# Tuning a minibinder against a bacterial ABM domain-containing protein

The target is a bacterial ABM domain-containing protein: MSIGRVTVLEFQSPEDVDAAEAYYEKIRDQAFPTLELVLNIRTGPTSLMSIATYPSYDAAARNLPARQVFQKEVRARVTDTFYHEGDITYFFQNAVPVVEKERQP

The starting minibinder is: SITEKDIEKTVEKVIEQESIKEMEDVMMEFAVALANNVDGREASELFIQLLDMLIDYFEKYGSKMKGLSKEEVEEFLEMLRDIKKDLEQDLNN

Predicted complex (target, then binder):
């Protein structure tokens, strides 16, 4: 049963959010080998919600040391952080992306 | 398998770096090796052993290290202690 980790981060500036995401993208594939999926949601100009999924609690736990080093790298940019973990009990993703139609005057 | 000798070599590599950022990069390399080679409990336990050795080294010799200011050494020590505290809480809960 896959699990989800929800991390909420508050940053000092919008540029700090961009920098933290750029750093995460740079290291993600090497640092977090057990990651299945990550979604980042900018909930405000300086607020980020990150949803990461892992195949098990052990898979997530194996990444904890790397997560701590990552968080230290971004710590100067962050004013507050909070997270939870839990079982994923419902998931749906459309097979085909929804495409916004062009408006026709 | 990851042994105490591997941890000792990682400590040596960290203290040879010229900046805190490079030291963190070495720590990240070890963290990745753990994630690929051991289960989550062991990963945290072995990383805590690395942190303990680094904390001990910087407490004893940090003021004598060239290229780091006293403030940088203290900030690095605080970071190491914070990571250790967080990992210990996860292991005990």
């Amino acid at each position: 049963m896959s699990i989800g980790r929800v991390t909420v981060l508050e940053f000092q500036s919008p540029e700090d959010v961009d920098a933290a995401e750029a750093y995460y993208e740079k290291i993600r594939d090497q640092a977090f080998p057990t990651l299945e999926l990550v979604l980042n949601i900018r909930t405000g100009p300086t607020s980020l919600m990150s949803i990461a999924t892992y195949p098990s609690y052990d898979a997530a736990a194996r990444n904890l040391p790397a997560r701590q080093v990552f968080q230290k790298e971004v710590r100067a940019r962050v004013t507050d952080t909070f997270y939870h973990e839990g079982d994923i009990t419902y998931f749906f993703q459309n097979a085909v992306p929804v495409v916004e139609k062009e408006r026709q005057p | 398998s990851i042994t105490e000798k591997d941890i000792e070599k990682t400590v040596e590599k960290v203290i040879e770096q010229e900046s805190i950022k490079e030291m963190e990069d070495v720590m990240m390399e070890f963290a990745v090796a753990l994630a690929n080679n051991v289960d989550g409990r062991e990963a945290s336990e072995l990383f805590i052993q690395l942190l303990d050795m680094l904390i001990d080294y910087f407490e004893k010799y940090g003021s004598k290290m060239k290229g780091l200011s006293k403030e940088e050494v203290e900030e690095f020590l605080e970071m190491l202690r914070d990571i250790k505290k967080d990992l210990e809480q996860d292991l005990n809960n």

Every structure and every effect on binding described here is a computed prediction rather than a measurement.

## Helix 4 and target K72

The first mutant, E12K+M79F, is predicted to be affinity-neutral, so the starting design remains the baseline. Binder position 12, in helix 1, makes no lasting contact with either charge. In helix 4, F79 rests against target K72 just as the methionine does. Binder D86 gains a salt bridge to target R75, without a net benefit.

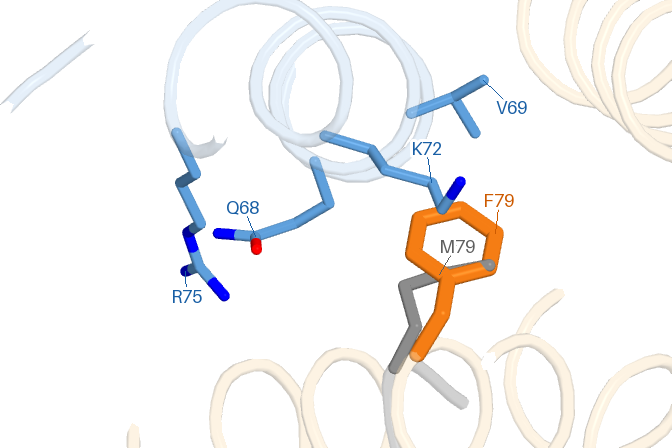
M79F beside target Q68, V69, K72 and R75, with the old side chain in gray, the new one in orange and target residues in blue. The close-ups each come from a single predicted structure, whose polar contacts are dashed; the text follows the consensus of the predictions, so the two can differ.

## Where helix 2 turns into helix 3

With G40N+F47Y, binding is expected to weaken sharply. In the baseline's helix 3, the backbone of G40 hydrogen-bonds to target D58, and F47 covers target P65 and V69. The mutant cannot be placed reliably on the target, so its contacts cannot show which mutation is responsible.

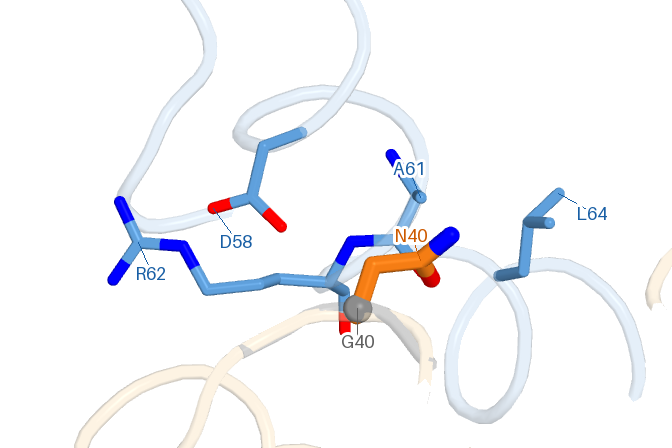
G40N overlaid on the baseline pose, near target D58, A61, R62 and L64.

Next is A31Y+V38W, and predicted affinity falls steeply. Binder A31 nestles against target P65 and A66, while V38, in the binder's loop, grazes target R62. With two large rings in their place, no dependable binding mode emerges. Crowding at either site is a plausible cause.

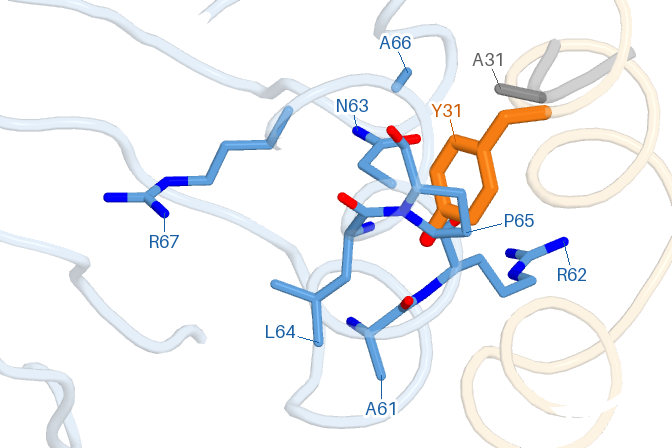
A31Y overlaid on the baseline pose, along target residues A61 through R67.

Owing to K13E+G40A, the modelled complex weakens. Binder position 13 stays off the interface. A40 keeps the backbone hydrogen bond to target D58 and adds contact with target A61 and R62, yet the extra packing does not pay. Glycine's backbone freedom may suit the start of helix 3, although the charge reversal could also contribute.

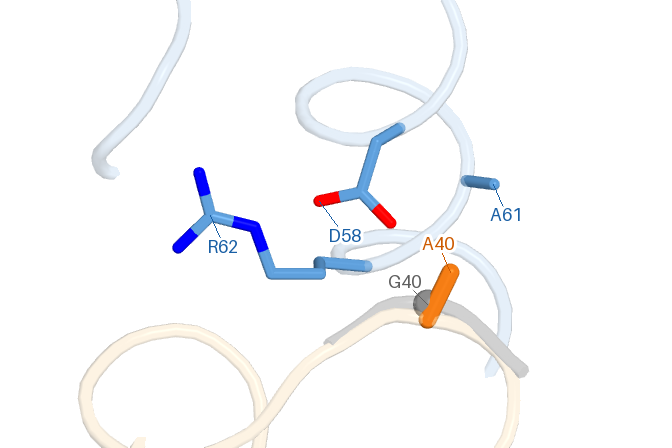
G40A beside target D58, A61 and R62.

N36L+D39S is predicted to enhance affinity, and both mutations enter the baseline. Binder L36 lies against target P33 as the asparagine does, but offers a nonpolar partner to the proline ring. S39 removes a negative charge next to target D58 and only brushes that residue and target R62.

Nearby, binder V32 trades target Q30 for P33, binder V38 gains a backbone hydrogen bond to target R62, and binder A43 meets target P65. Better packing and less repulsion could both help, and this pair cannot separate them.

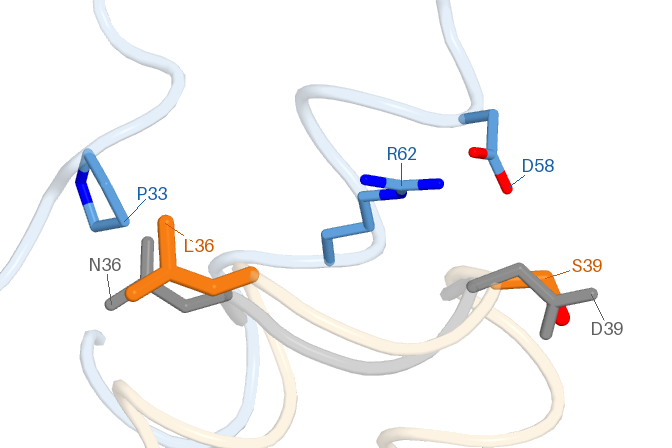
N36L+D39S with target P33, D58 and R62.

## Along the target helix from D58 to R75

When A43L+L87W is applied, the predicted hold on the target becomes much weaker. In the baseline, A43 touches target P65, and L87 sits against target L64 and Q68. Both mutations add bulk where the surfaces already meet, which may be why the mutant has no convincing placement.

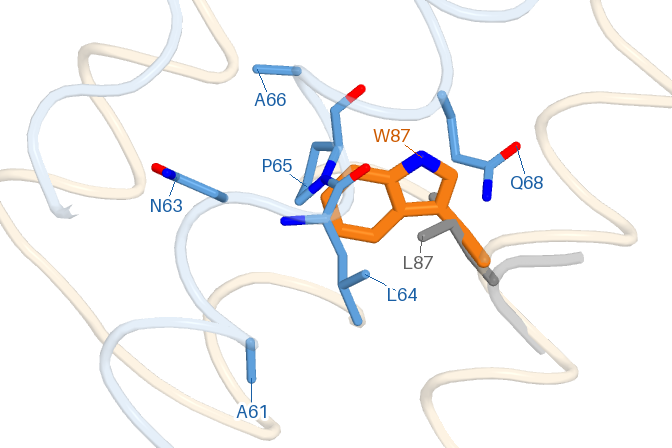
L87W overlaid on the baseline pose, near target A61, N63, L64, P65, A66 and Q68.

For M79F alone, predicted affinity holds about level, and methionine stays. The ring reaches target V69 as well as K72, and binder E24 no longer sits close to the like-charged target E73. Neither shift amounts to a clear gain on this baseline.

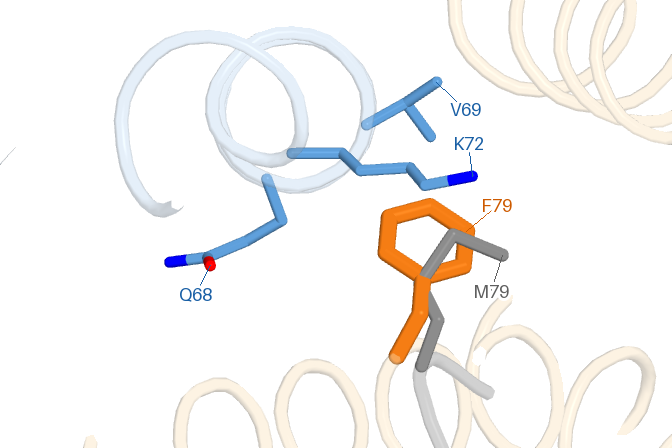
M79F with target Q68, V69 and K72.

With A35D+G40N, the computed complex weakens greatly. Binder A35 normally fits against target P33 and R62, with a backbone hydrogen bond to the arginine. D35 loses all of this and touches target L64 instead. Binder N40 gives up the bond to target D58 for one to R62, and binder M28 and V32 both leave target A31. The two larger, polar side chains seem to push the binder out of register.

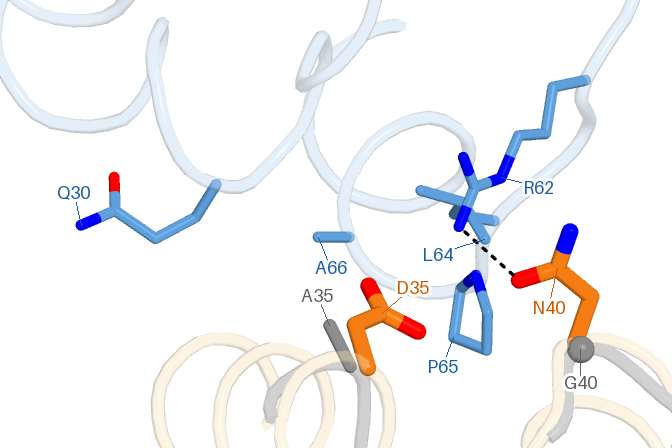
A35D+G40N with target Q30, R62, L64, P65 and A66, with the baseline binder overlaid on the mutant's pose.

E75D comes out as affinity-neutral in the prediction and is not kept. It shortens an acidic side chain in binder helix 4 without changing its charge, and neither version engages the target consistently.

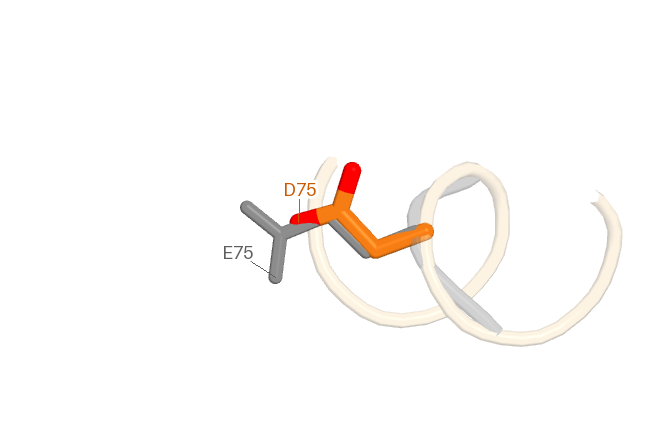
E75D, with no target residue near enough to draw.

Under A43R+D82L, binding is expected to weaken severely, and the binder's position becomes uncertain. Arginine puts a long, charged chain where alanine meets target P65, while leucine cannot form the salt bridge that binder D82 makes with target R75. Either change could explain the drop.

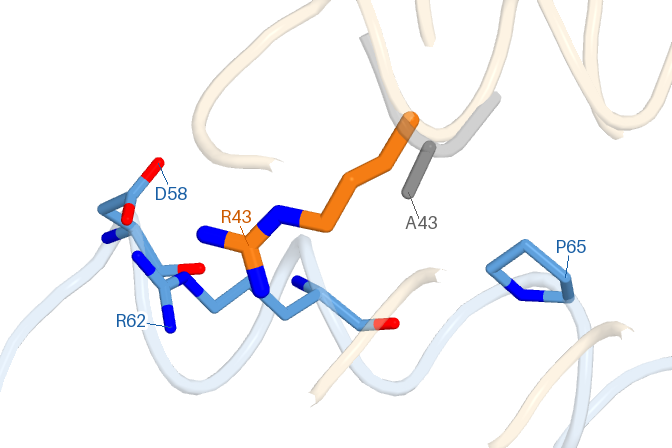
A43R overlaid on the baseline pose, near target D58, R62 and P65.

Then comes F47Y+E71K, with predicted affinity maintained and the baseline unchanged. Binder Y47 covers target P65 and V69 as phenylalanine does, and binder position 71 remains out of regular contact. The hydroxyl appears tolerable here, which points to G40N as the likelier problem in G40N+F47Y, though the baselines differ.

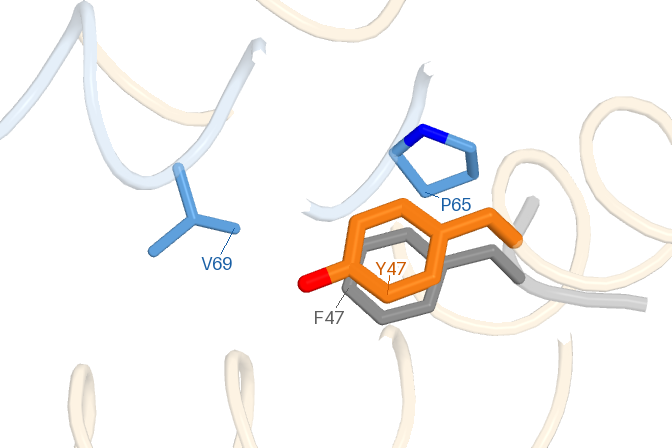
F47Y against target P65 and V69.

## Around target E73 and Y83

Owing to E24I+D90E, the modelled complex strengthens, and this mutant becomes the baseline. Binder E24 holds a negative charge near target E73, whereas isoleucine is uncharged and can lie against that side chain. Binder E90 keeps the aspartate's contact with target L64 and, being one carbon longer, reaches a hydrogen bond with target Y83. Relief of repulsion, the added bond or both may outweigh the lost contact between binder I83 and target Q68.

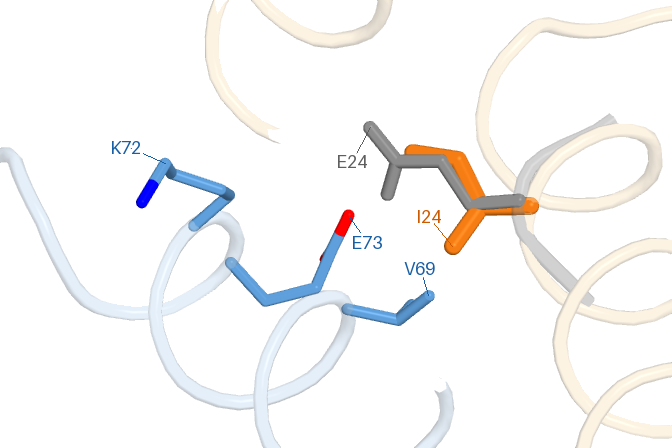
E24I beside target V69, K72 and E73.

On this baseline, M79F is predicted to enhance affinity, and it is carried forward. Where methionine touches only target K72, the ring spreads across target K72, E73 and R75, whose long side chains offer carbon surface below their charged tips. Binder I83 also regains target Q68.

The same mutation is neutral on the previous baseline, so its value appears to depend on E24I+D90E. One possibility is that I24, which also contacts target E73, helps shape a better seat for the ring.

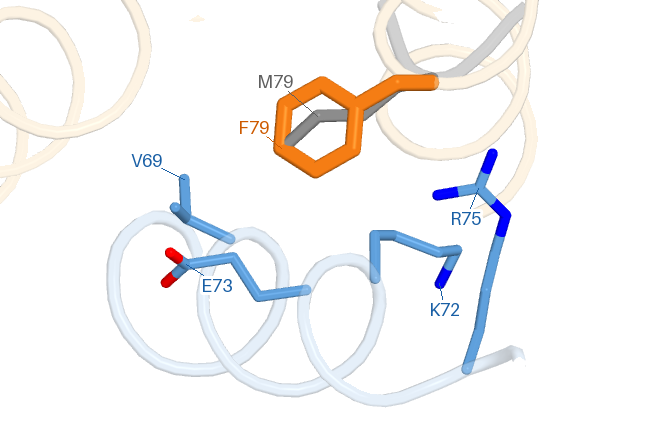
M79F among target V69, K72, E73 and R75.

When V32L+F79Y is applied, predicted binding weakens by a wide margin. Binder L32 keeps target P33 but swaps target A31 for Q30. Y79 stays on target K72 and hydrogen-bonds to E73, but no longer packs against E73 or R75. Binder A43 and I83 also lose their contacts with target P65 and Q68, respectively. The new hydrogen bond apparently cannot make up for a poorer overall fit, whichever mutation causes it.

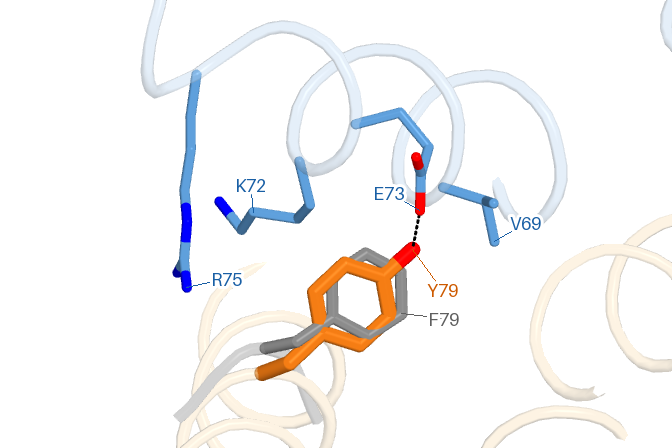
F79Y among target V69, K72, E73 and R75.

For K21L+F79T, computed affinity is far lower. Binder K21 only skims target Y23, and leucine loses even that. The short, branched T79 retains target K72 but not E73 or R75, and binder I83 again leaves target Q68. Losing the ring looks like the larger change, although it is not tested alone.

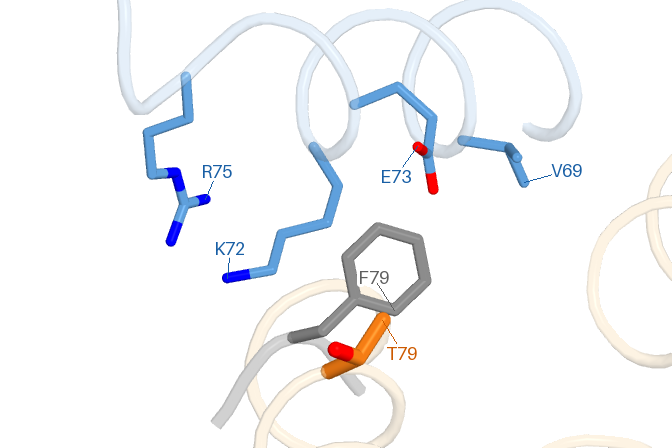
F79T with target V69, K72, E73 and R75.

## The patches at target R62 and K72

With K21T+A35G, the predicted complex is much weaker. Binder T21 loses the faint contact with target Y23. G35 keeps the backbone hydrogen bond to target R62 but has no methyl group to set against target P33, R62 and N63. Glycine also tends to destabilize helices, so position 35 is a natural suspect. Still, both mutants that replace K21 fare badly, and a role for that lysine cannot be excluded.

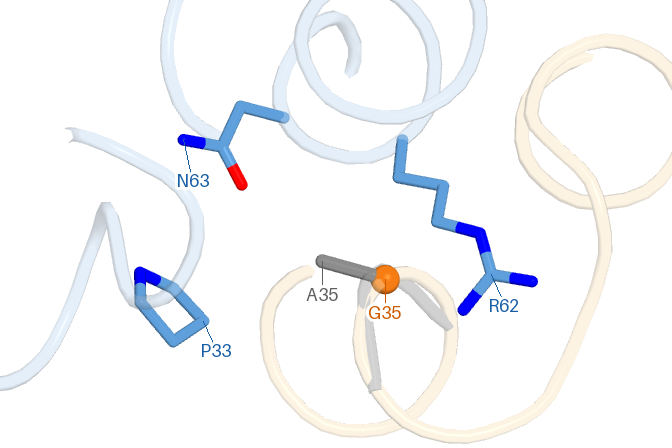
A35G beside target P33, R62 and N63.

Y61K+F79M is predicted to reduce affinity. Binder position 61 has no persistent target contact in either form. M79 touches target V69 and K72 but gives up E73 and R75, and binder A35 loses target N63. The result fits a reversal of the gain from M79F, though Y61K might act indirectly through the binder's fold.

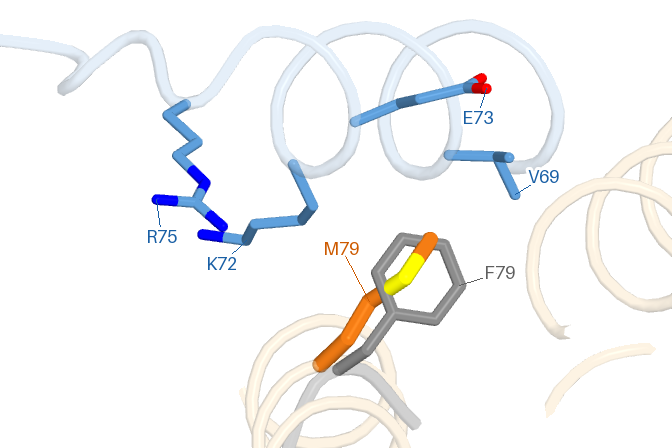
F79M with target V69, K72, E73 and R75.

## The whole interface

The best design carries E24I+N36L+D39S+M79F+D90E. It is predicted to bind far better than the starting design, and its interface is modelled with confidence.

Its sequence is: SITEKDIEKTVEKVIEQESIKEMIDVMMEFAVALALNVSGREASELFIQLLDMLIDYFEKYGSKMKGLSKEEVEEFLEFLRDIKKDLEQELNN

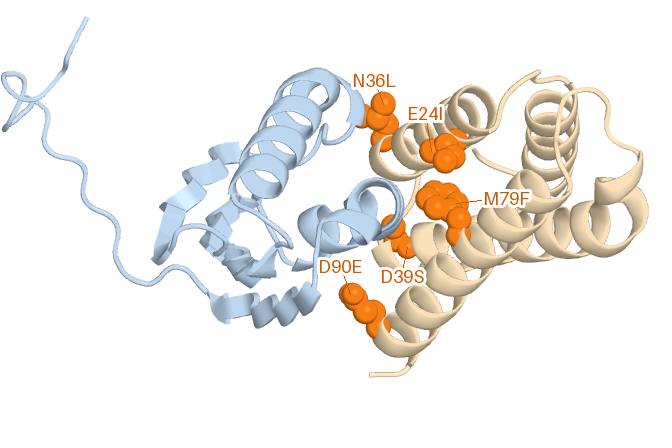
The final complex, with the target in pale blue, the binder in pale orange and the side chains that differ from the start as orange spheres.

Around target P33 and the stretch from D58 to A66, the predictions favor a close fit built from small binder residues: alanine at 31, 35 and 43, and glycine at 40. The binder's backbone supplies hydrogen bonds here, from positions 35 and 38 to target R62 and from 40 to target D58. Nonpolar side chains surround this center, with binder M28 and V32 on target A31, L36 on target P33, and I83 and L87 along the target helix. At binder position 47, either phenylalanine or tyrosine suits target P65 and V69.

Near the target's acidic D58 and E73, the favored design has uncharged residues at binder positions 39 and 24. Its helix 4 acids face positive partners instead: D82, D86 and E90 form salt bridges with target R75, K72 and R5, respectively. Once I24 and E90 are present, phenylalanine is the best side chain tried at binder position 79, spanning target K72, E73 and R75.

The predictions argue against enlarging the small central residues, trimming binder A35 to glycine or replacing F79. These warnings rest largely on paired mutations, so they apply more firmly to the combinations tried than to any single substitution.